# Nanobody swaps against a Bacteroidales single-stranded DNA-binding protein

Target, single-stranded DNA-binding protein from Bacteroidales: MEQLNRIELRGNVGSVRLQAVGDKQVAKLTVATNYIYKGKDGEAVIETTWHNVTAWEGKNIANLSKVEKGDKVHILGRLRNQKFIGNDGVERTAYDVLASKLEILDEDEYLQYES

Starting nanobody, numbered sequentially along the chain: ELQLVESGGGLVQAGGSLTVSCAASGFSISSRIMGWSRQAPGKERELVAYINLVDAATQEDTVKGRFTISRDNAKNTLYLQMNSLKPEDTAMYYCARAGEGPVTKLYWGQGTQVTVSG

Backbone model:
């Protein structure tokens, strides 16, 4: 493959909107990732990033009807953008991850500090 | 203004259980990442558990399976249930809150002492 567009996420589901489209389901998720590191003063700093994720039902996608807020998920996909007109009439760009893999994980998670 | 008041610390035997509480005022705990840190004498303060904006809990490896963080949004109170306590869990336990925004340091209360004997 001559080009690469690959996103990998491990985080927690914030919201889920499930929709049927023909014979298939699609989920629109938000996924939070928390990155913890020691700041200059040695105390913990938390960086939170919210990711928009689109997942179509498919081979490597967990049962979308079982995805719930708070679930720990592992996602592989590609980054994409799309333009839309907001409620105020202003054109904006939204970014999402189109999932090629979505797996619901156990609740085990360890704190990690960047050193 | 923003306040965190810890309580429930005390002396407990090894193998025992204890719940510490944190009453928050001036903000809604549901709007912030909340956590517990601890500091033993001569050691650095370490974050041992936190609960994120979607109520997902994360624990430090050494307390995983023994400590449970939870919150009661109606009472604006954060809890740490500590089970199977060990002498090395002896520390001052601090309630923690995140600040505003996507990148923030943690802010601490005055702490409650937990002492595990035996």
């Amino acid at each position: 493959m001559e080009q690469l567009n690959r996103i990998e996420l491990r985080g927690n589901v914030g919201s889920v909107r499930l929709q049927a489209v023909g014979d298939k389901q699609v989920a629109k998720l938000t996924v939070a990732t928390n990155y913890i590191y020691k700041g200059k003063d040695g105390e913990a700093v938390i960086e939170t990033t919210w990711h928009n994720v689109t997942a179509w039902e498919g081979k490597n996608i967990a049962n979308l009807s079982k995805v719930e807020k708070g679930d720990k998920v592992h996602i592989l996909g590609r980054l994409r953008n799309q333009k839309f007109i907001g409620n105020d009439g202003v054109e904006r760009t939204a970014y999402d991850v189109l999932a090629s893999k979505l797996e619901i994980l156990d609740e085990d998670e360890y704190l990690q500090y960047e050193s | 203004e923003l306040q965190l008041v810890e309580s429930g610390g005390g002396l407990v035997q090894a193998g025992g259980s204890l719940t510490v509480s944190c009453a928050a005022s001036g903000f809604s705990i549901s709007s912030r990442i909340m956590g517990w840190s601890r500091q033993a004498p001569g050691k650095e303060r370490e974050l041992v558990a936190y609960i994120n904006l979607v109520d997902a809990a994360t624990q430090e490896d050494t307390v995983k399976g023994r400590f449970t963080i939870s919150r009661d949004n109606a009472k604006n109170t954060l809890y740490l249930q500590m089970n199977s306590l060990k002498p090395e869990d002896t520390a001052m336990y601090y309630c923690a809150r995140a600040g505003e925004g996507p990148v923030t340091k943690l802010y601490w209360g005055q702490g409650t002492q937990v002492t595990v004997s035996g």

All structures and binding effects described here are computed, not measured.

## Trial 1: T58→Y/V103→Y

The T58→Y/V103→Y variant scores below the starting design, which remains the current lead. Binder V103, in CDR3, rests against target E47, while binder T58, in CDR2, has no stable partner. The variant cannot be placed reliably on the target, so its contacts are unknown. A tyrosine may be too bulky for the valine's site, but either swap could be responsible.

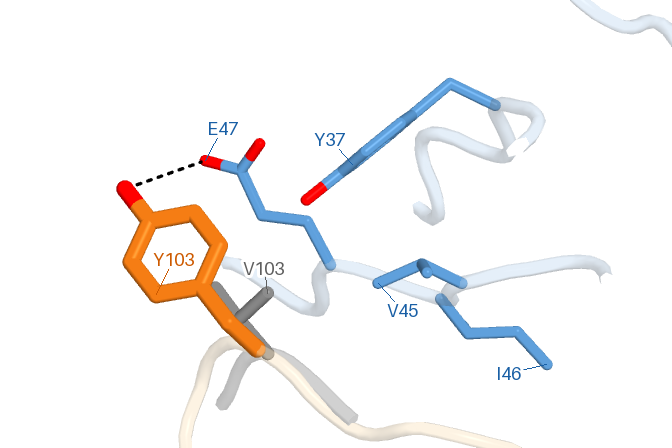
Binder V103→Y near target Y37, V45, I46 and E47, with the old side chain gray, the new one orange and target residues blue. Only one of the repeated predictions is pictured each time, with dashes for its possible hydrogen bonds; the discussion ignores those that don't recur across predictions.

## Trial 2: I33→S/P102→T

Swapping I33→S/P102→T is predicted to impair binding severely. Binder I33, in CDR1, makes a hydrophobic contact with target I46, and binder P102, in CDR3, hydrogen-bonds backbone to backbone with target T48. No dependable complex emerges afterward. Serine offers less nonpolar surface and threonine lacks proline's rigid ring, so both packing and loop shape may suffer.

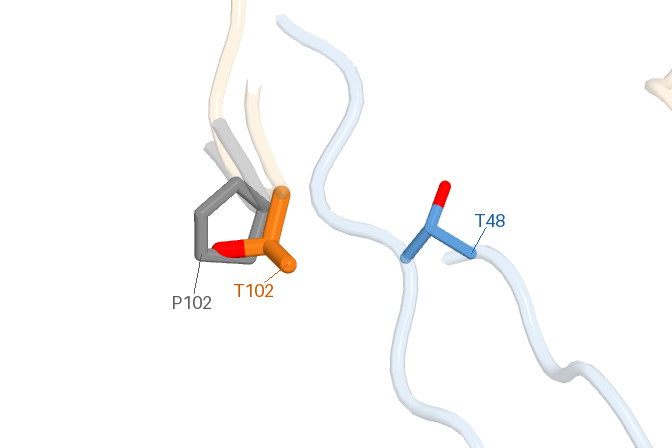
Binder P102→T beside target T48.

## Trial 3: Y50→D/T58→G

With Y50→D/T58→G, the nanobody scores far below the current lead. Binder Y50, in CDR2, lies against target N34 and I36. Aspartate replaces that broad ring with a short, charged group, plausibly a poor neighbor for isoleucine, while glycine may loosen CDR2. The variant's position is too uncertain to check either idea.

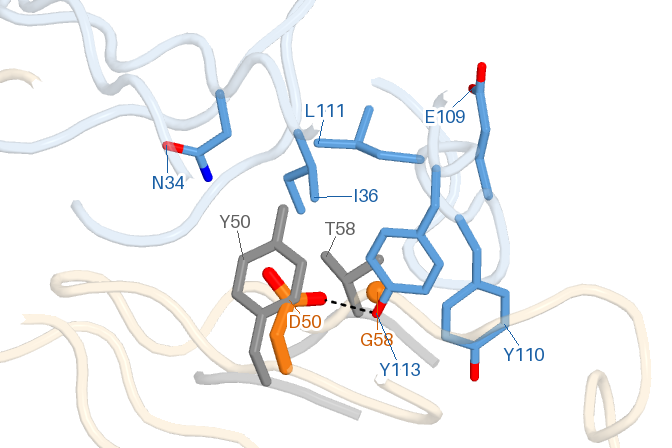
Binder Y50→D/T58→G with target N34, I36, E109, Y110, L111 and Y113.

## Trial 4: Y50→Q/L106→P

The pair Y50→Q/L106→P is predicted to impair binding greatly, leaving no clear binding mode. Glutamine removes the ring that meets target N34 and I36. Binder L106, in CDR3, touches target A44 and I46 and shares a backbone hydrogen bond with A44. Proline has no amide hydrogen and fits strands poorly, so it could disrupt that pairing.

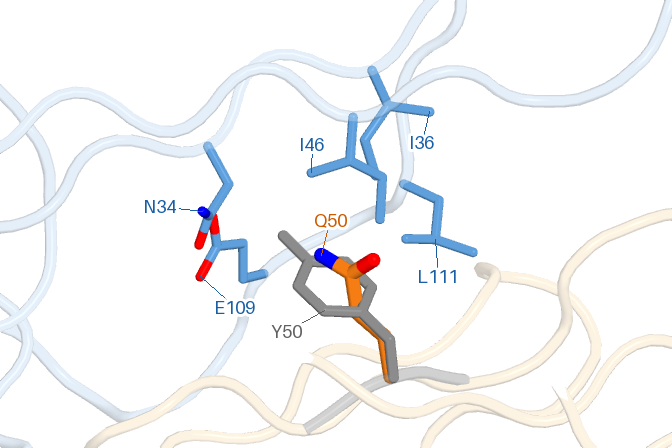
Binder Y50→Q near target N34, I36, I46, E109 and L111, with the variant overlaid on the earlier design's pose.

## Trial 5: N52→G/L53→F

Introducing N52→G/L53→F gives a design that scores far below the current lead. Binder N52, in CDR2, hydrogen-bonds to target N12 and N34, whereas its neighbor L53 makes no consistent contact. Deleting the asparagine's amide is a plausible cause, although with no trustworthy structure the phenylalanine cannot be ruled out.

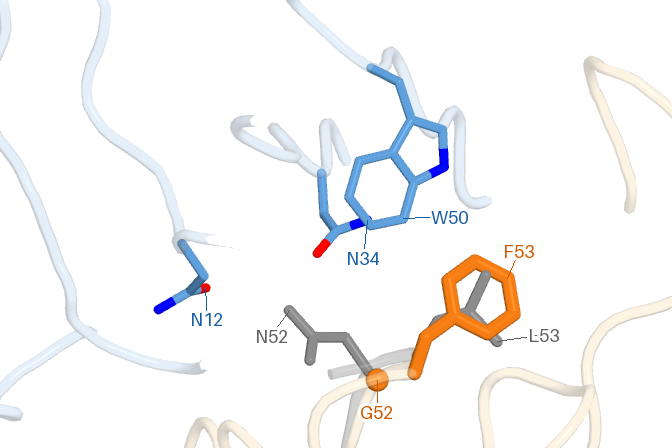
Binder N52→G/L53→F near target N12, N34 and W50, with the variant superimposed on the earlier design's pose.

## Trial 6: Y50→H/T104→S

Together, Y50→H/T104→S are predicted to impair binding, and the new contacts are unresolved. Histidine offers target N34 and I36 a smaller, more polar ring. Binder T104, in CDR3, pairs its backbone with that of target I46. Serine could do the same, but it favors an extended strand less than threonine does.

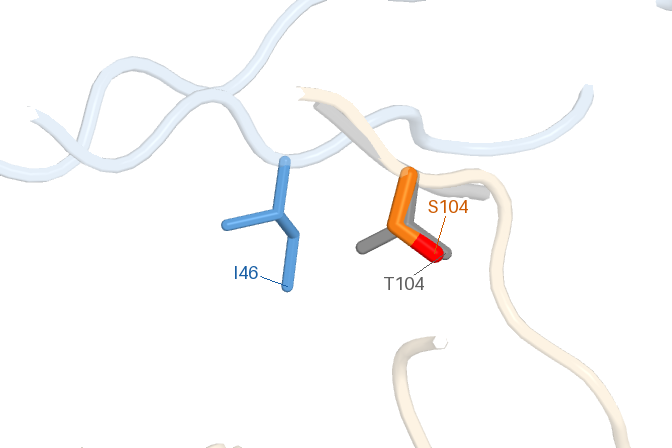
Binder T104→S beside target I46.

## Trial 7: N52→D/T58→E

The N52→D/T58→E design scores far below the current lead and finds no convincing placement. Unlike asparagine, a charged aspartate side chain cannot donate hydrogen bonds, which may spoil the links to target N12 and N34. Both swaps also add negative charge, which the target's acidic loop at D108 and E109 could repel.

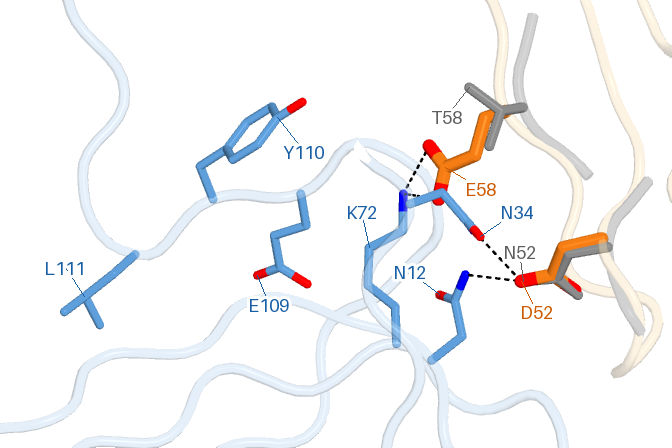
Binder N52→D/T58→E with target N12, N34, K72, E109, Y110 and L111.

## Trial 8: N52→L/T58→Y

Combining N52→L/T58→Y is predicted to impair binding sharply. Leucine is close to asparagine in size, but its side chain cannot hydrogen-bond to target N12 or N34. This suggests that polarity matters at binder position 52, though the complex is poorly defined and the tyrosine may contribute.

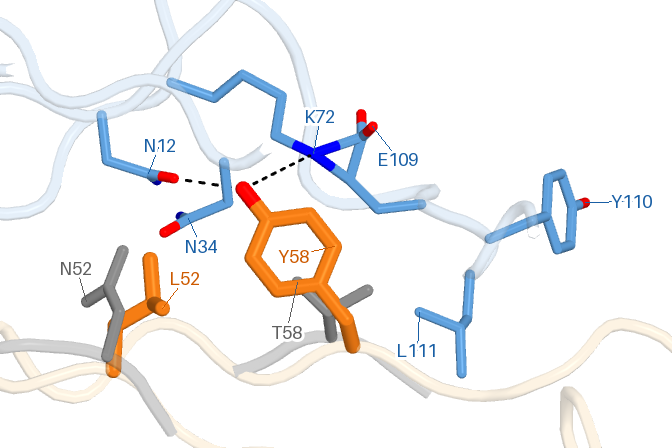
Binder N52→L/T58→Y among target N12, N34, K72, E109, Y110 and L111.

## Trial 9: V54→W/T58→Y

A nanobody carrying V54→W/T58→Y scores far below the current lead. Binder V54, in CDR2, sits against target K69 and G70. Contact with a glycine means close approach to the target backbone, where tryptophan may lack room. No reliable arrangement is available to confirm a clash, and the tyrosine's share is again unknown.

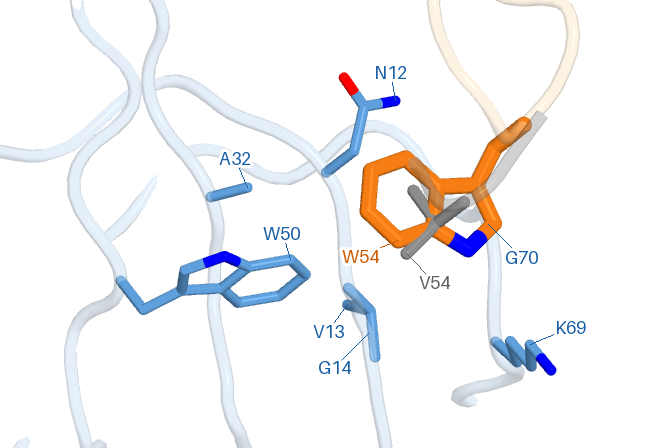
Binder V54→W with target N12, V13, G14, A32, W50, K69 and G70.

## Trial 10: Q59→Y/V103→I

Swapping Q59→Y/V103→I is predicted to improve binding, and this design becomes the current lead. In CDR2, binder Q59 has no regular partner, but Y59 forms a backbone-to-backbone hydrogen bond with target L111. Since the bond does not use the ring, tyrosine may act by positioning the chain. Binder I103 keeps the contact with target E47, adding a carbon while preserving valine's branched shape. Elsewhere, binder K105 gains a salt bridge to target D41. Both swaps carry forward, and neither can be credited alone.

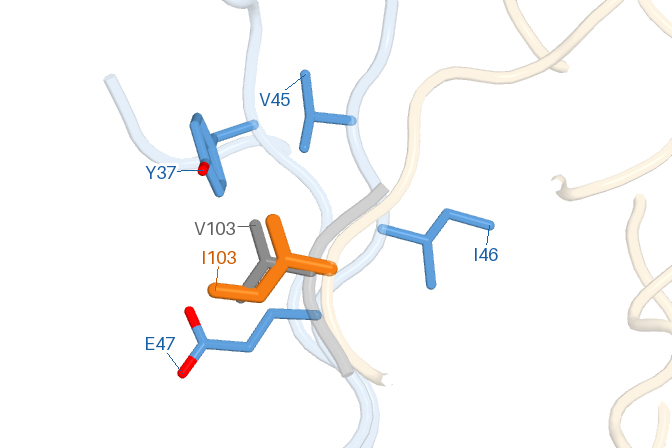
Binder V103→I near target Y37, V45, I46 and E47.

## Trial 11: N52→S/L106→M

The N52→S/L106→M variant scores below the current lead. Binder S52 loses the hydrogen bonds to target N12 and N34, perhaps because it is too short. Binder M106 retains the backbone bond to target A44 and the contact with I46, but no longer packs against A44. New hydrogen bonds, from binder Y50 to target N34 and between the backbones of binder Y59 and target E109, apparently do not compensate.

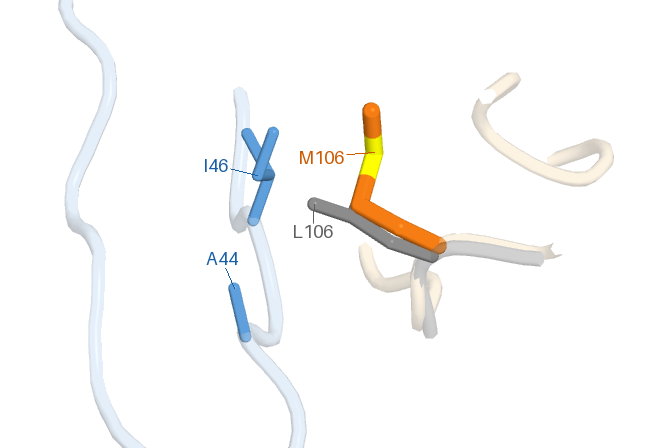
Binder L106→M beside target A44 and I46.

## Trial 12: N52→F/V54→A

The swaps N52→F/V54→A are predicted to impair binding heavily, with no credible docking arrangement. Phenylalanine puts a large nonpolar ring where an amide meets target N12 and N34. In the current lead, binder V54 touches target N12 as well as K69 and G70, and alanine may leave that space underfilled.

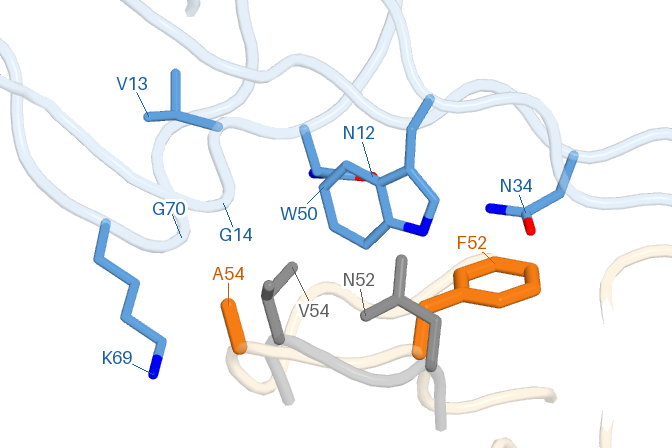
Binder N52→F/V54→A with target N12, V13, G14, N34, W50, K69 and G70.

## Trial 13: V54→E/A56→H

With V54→E/A56→H, the design scores far below the current lead. Binder V54 and A56 are compact CDR2 residues that both lean on target N12. A long, charged glutamate and a histidine ring could crowd this area, though the variant's own contacts cannot be assigned.

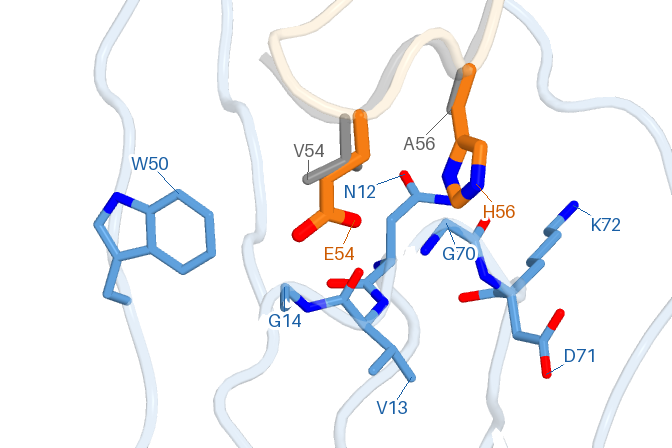
Binder V54→E/A56→H near target N12, V13, G14, W50, G70, D71 and K72, with the variant overlaid on the earlier design's pose.

## Trial 14: I33→F/T104→S

Introducing I33→F/T104→S is predicted to impair binding. Both binder positions keep their contacts with target I46, F33 by packing and S104 through its backbone. Elsewhere, the salt bridge from binder K105 to target D41 disappears, binder R45 gains one to target E43, and binder V54 reaches target W50. These mixed changes do not clearly explain the decline.

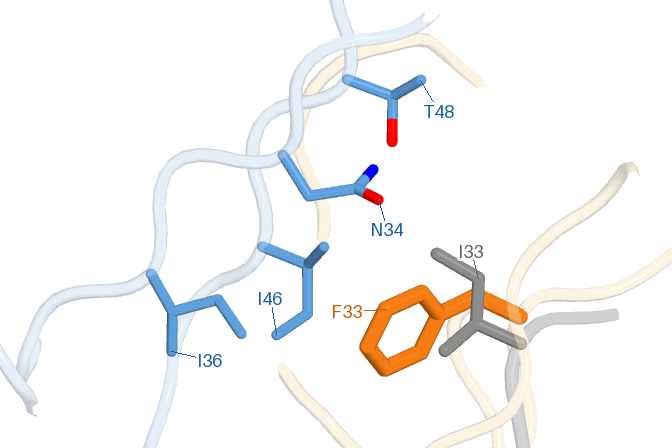
Binder I33→F with target N34, I36, I46 and T48.

## Trial 15: T58→Y/T104→I

The T58→Y/T104→I design scores far below the current lead, and its orientation is uncertain. Although unengaged at the start, binder T58 now hydrogen-bonds to target E109 and lies against E109, Y110 and L111. Tyrosine would move the hydroxyl much farther out, while isoleucine removes the hydroxyl at binder position 104. The contacts do not reveal which change matters.

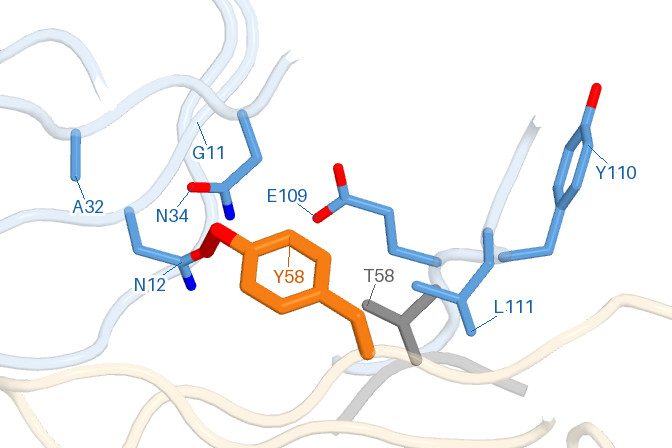
Binder T58→Y near target G11, N12, A32, N34, E109, Y110 and L111.

## Trial 16: P102→I/L106→I

Pairing P102→I/L106→I is predicted to impair binding strongly, and no well-defined complex results. These binder residues bracket the CDR3 stretch that pairs with the target backbone, at T48 and A44 respectively. Losing proline's constraint, or moving leucine's branch closer to the main chain, may disturb that alignment.

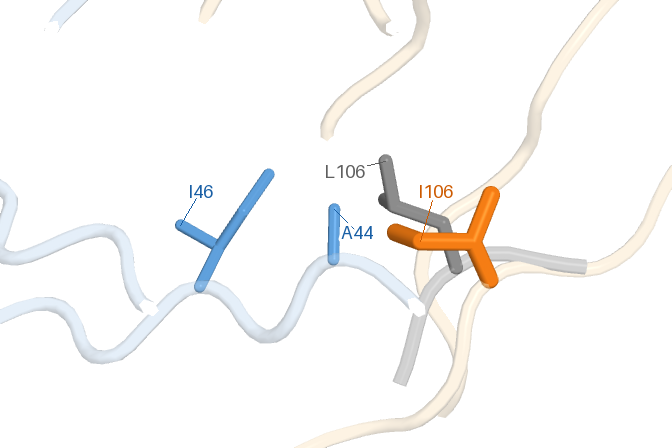
Binder L106→I beside target A44 and I46.

## Trial 17: V54→T/T58→F

The V54→T/T58→F variant scores above the current lead and replaces it. Binder T54 keeps the contact with target N12 but trades K69 and G70 for V13, G14 and W50, while binder D55 gains a salt bridge to target K69. Threonine is a more polar residue of valine's shape, which may suit this partly polar site.

Binder F58 gives up the hydrogen bond to target E109 but still lies against E109, Y110 and L111, where its ring plausibly offers more nonpolar surface. The predicted gain comes despite binder Y50 leaving target N34 and binder K105 losing its bridge to target D41. The two swaps' contributions cannot be separated.

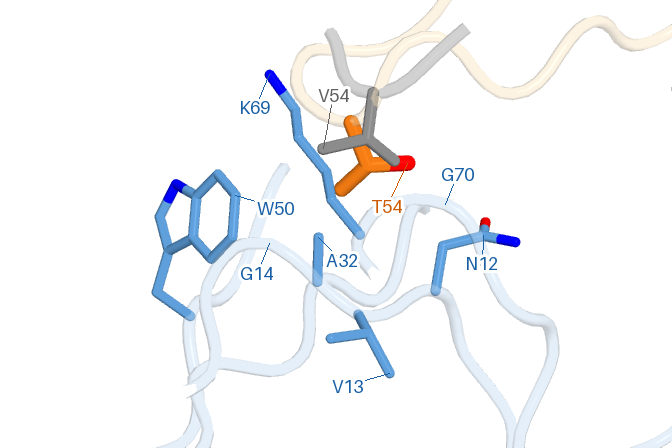
Binder V54→T with target N12, V13, G14, A32, W50, K69 and G70.

## Trial 18: Y59→L/K105→F

Swapping Y59→L/K105→F is predicted to impair binding severely, and the nanobody shifts on the target. Binder L59 loses the backbone bond to target L111 and finds no lasting replacement. Binder K105 only grazes target D41, A44 and V45, whereas F105 settles against target I46. Leucine may support the CDR2 conformation less well, or the new ring may draw the binder out of position.

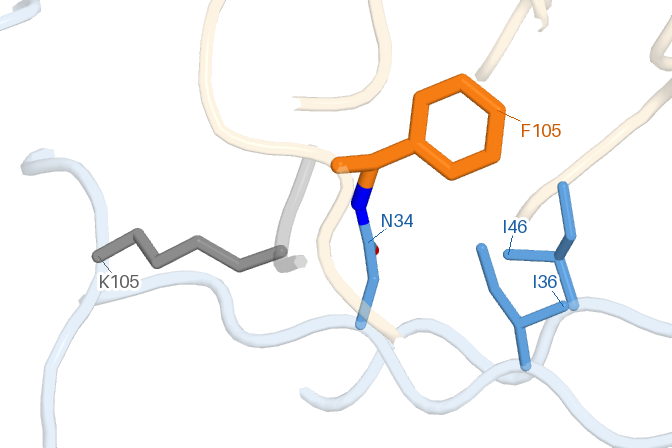
Binder K105→F near target N34, I36 and I46, with the old binder overlaid on the new pose.

## Trial 19: I103→Y/T104→V

A design with I103→Y/T104→V scores far below the current lead and cannot be positioned with confidence. Binder I103 rests on target E47, and tyrosine may be too large there, as in trial 1. Valine matches the shape of binder T104, which pairs with the backbone of target I46, but lacks its hydroxyl. Every replacement of T104 sacrifices either hydroxyl or branching, so both may matter, though none is tested alone.

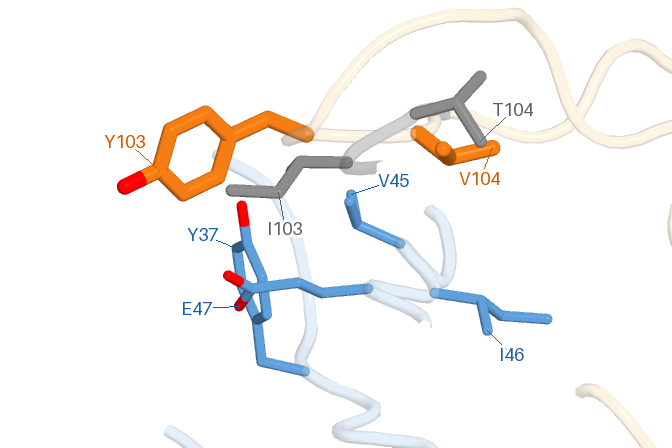
Binder I103→Y/T104→V with target Y37, V45, I46 and E47.

## The design with V54→T/T58→F/Q59→Y/V103→I

The best design comes from trial 17 and includes the swaps of trial 10. It scores far above the starting nanobody, and its interface is predicted with moderate confidence.

Final sequence: ELQLVESGGGLVQAGGSLTVSCAASGFSISSRIMGWSRQAPGKERELVAYINLTDAAFYEDTVKGRFTISRDNAKNTLYLQMNSLKPEDTAMYYCARAGEGPITKLYWGQGTQVTVSG

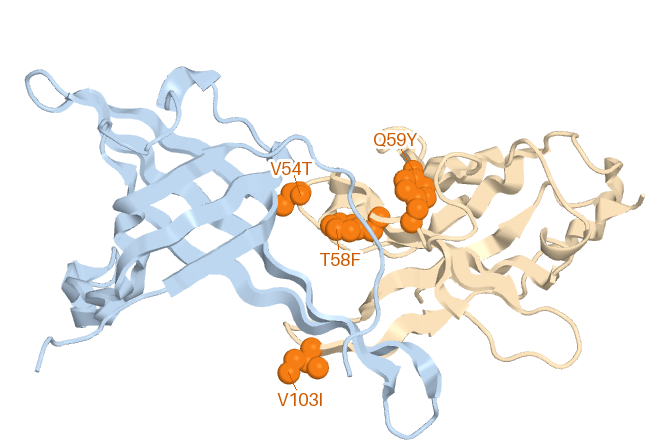
The whole final complex, with the target pale blue, the binder pale orange and side chains that differ from the start as orange spheres.

## What this target wants from a binder

The predictions favor a CDR3 that runs along the target strand from A44 to T48. Binder P102 and T104 supply backbone hydrogen bonds, a branched aliphatic residue at 103 meets target E47, and leucine at 106 covers target A44 and I46. Binder I33 adds hydrophobic contact with target I46, while framework E44 forms a salt bridge with target K38.

In CDR2, the models favor asparagine at 52 for hydrogen bonding to target N12 and N34, compact residues at 54 and 56, and aspartate at 55 facing target K69. Aromatic binder residues Y50, F58 and Y59 gather around target L111, the first two by packing and the last through its backbone. Binder Y50 also covers target I36.

The predictions argue against replacing binder Y50, N52, Y59, P102 or T104, placing bulky or charged groups at 54 and 56, and using tyrosine at 103 or proline at 106. At binder position 58, phenylalanine accompanies a gain while tyrosine appears only in losses, so the two should not be assumed interchangeable. Because every trial changes two residues, each of these preferences remains an inference.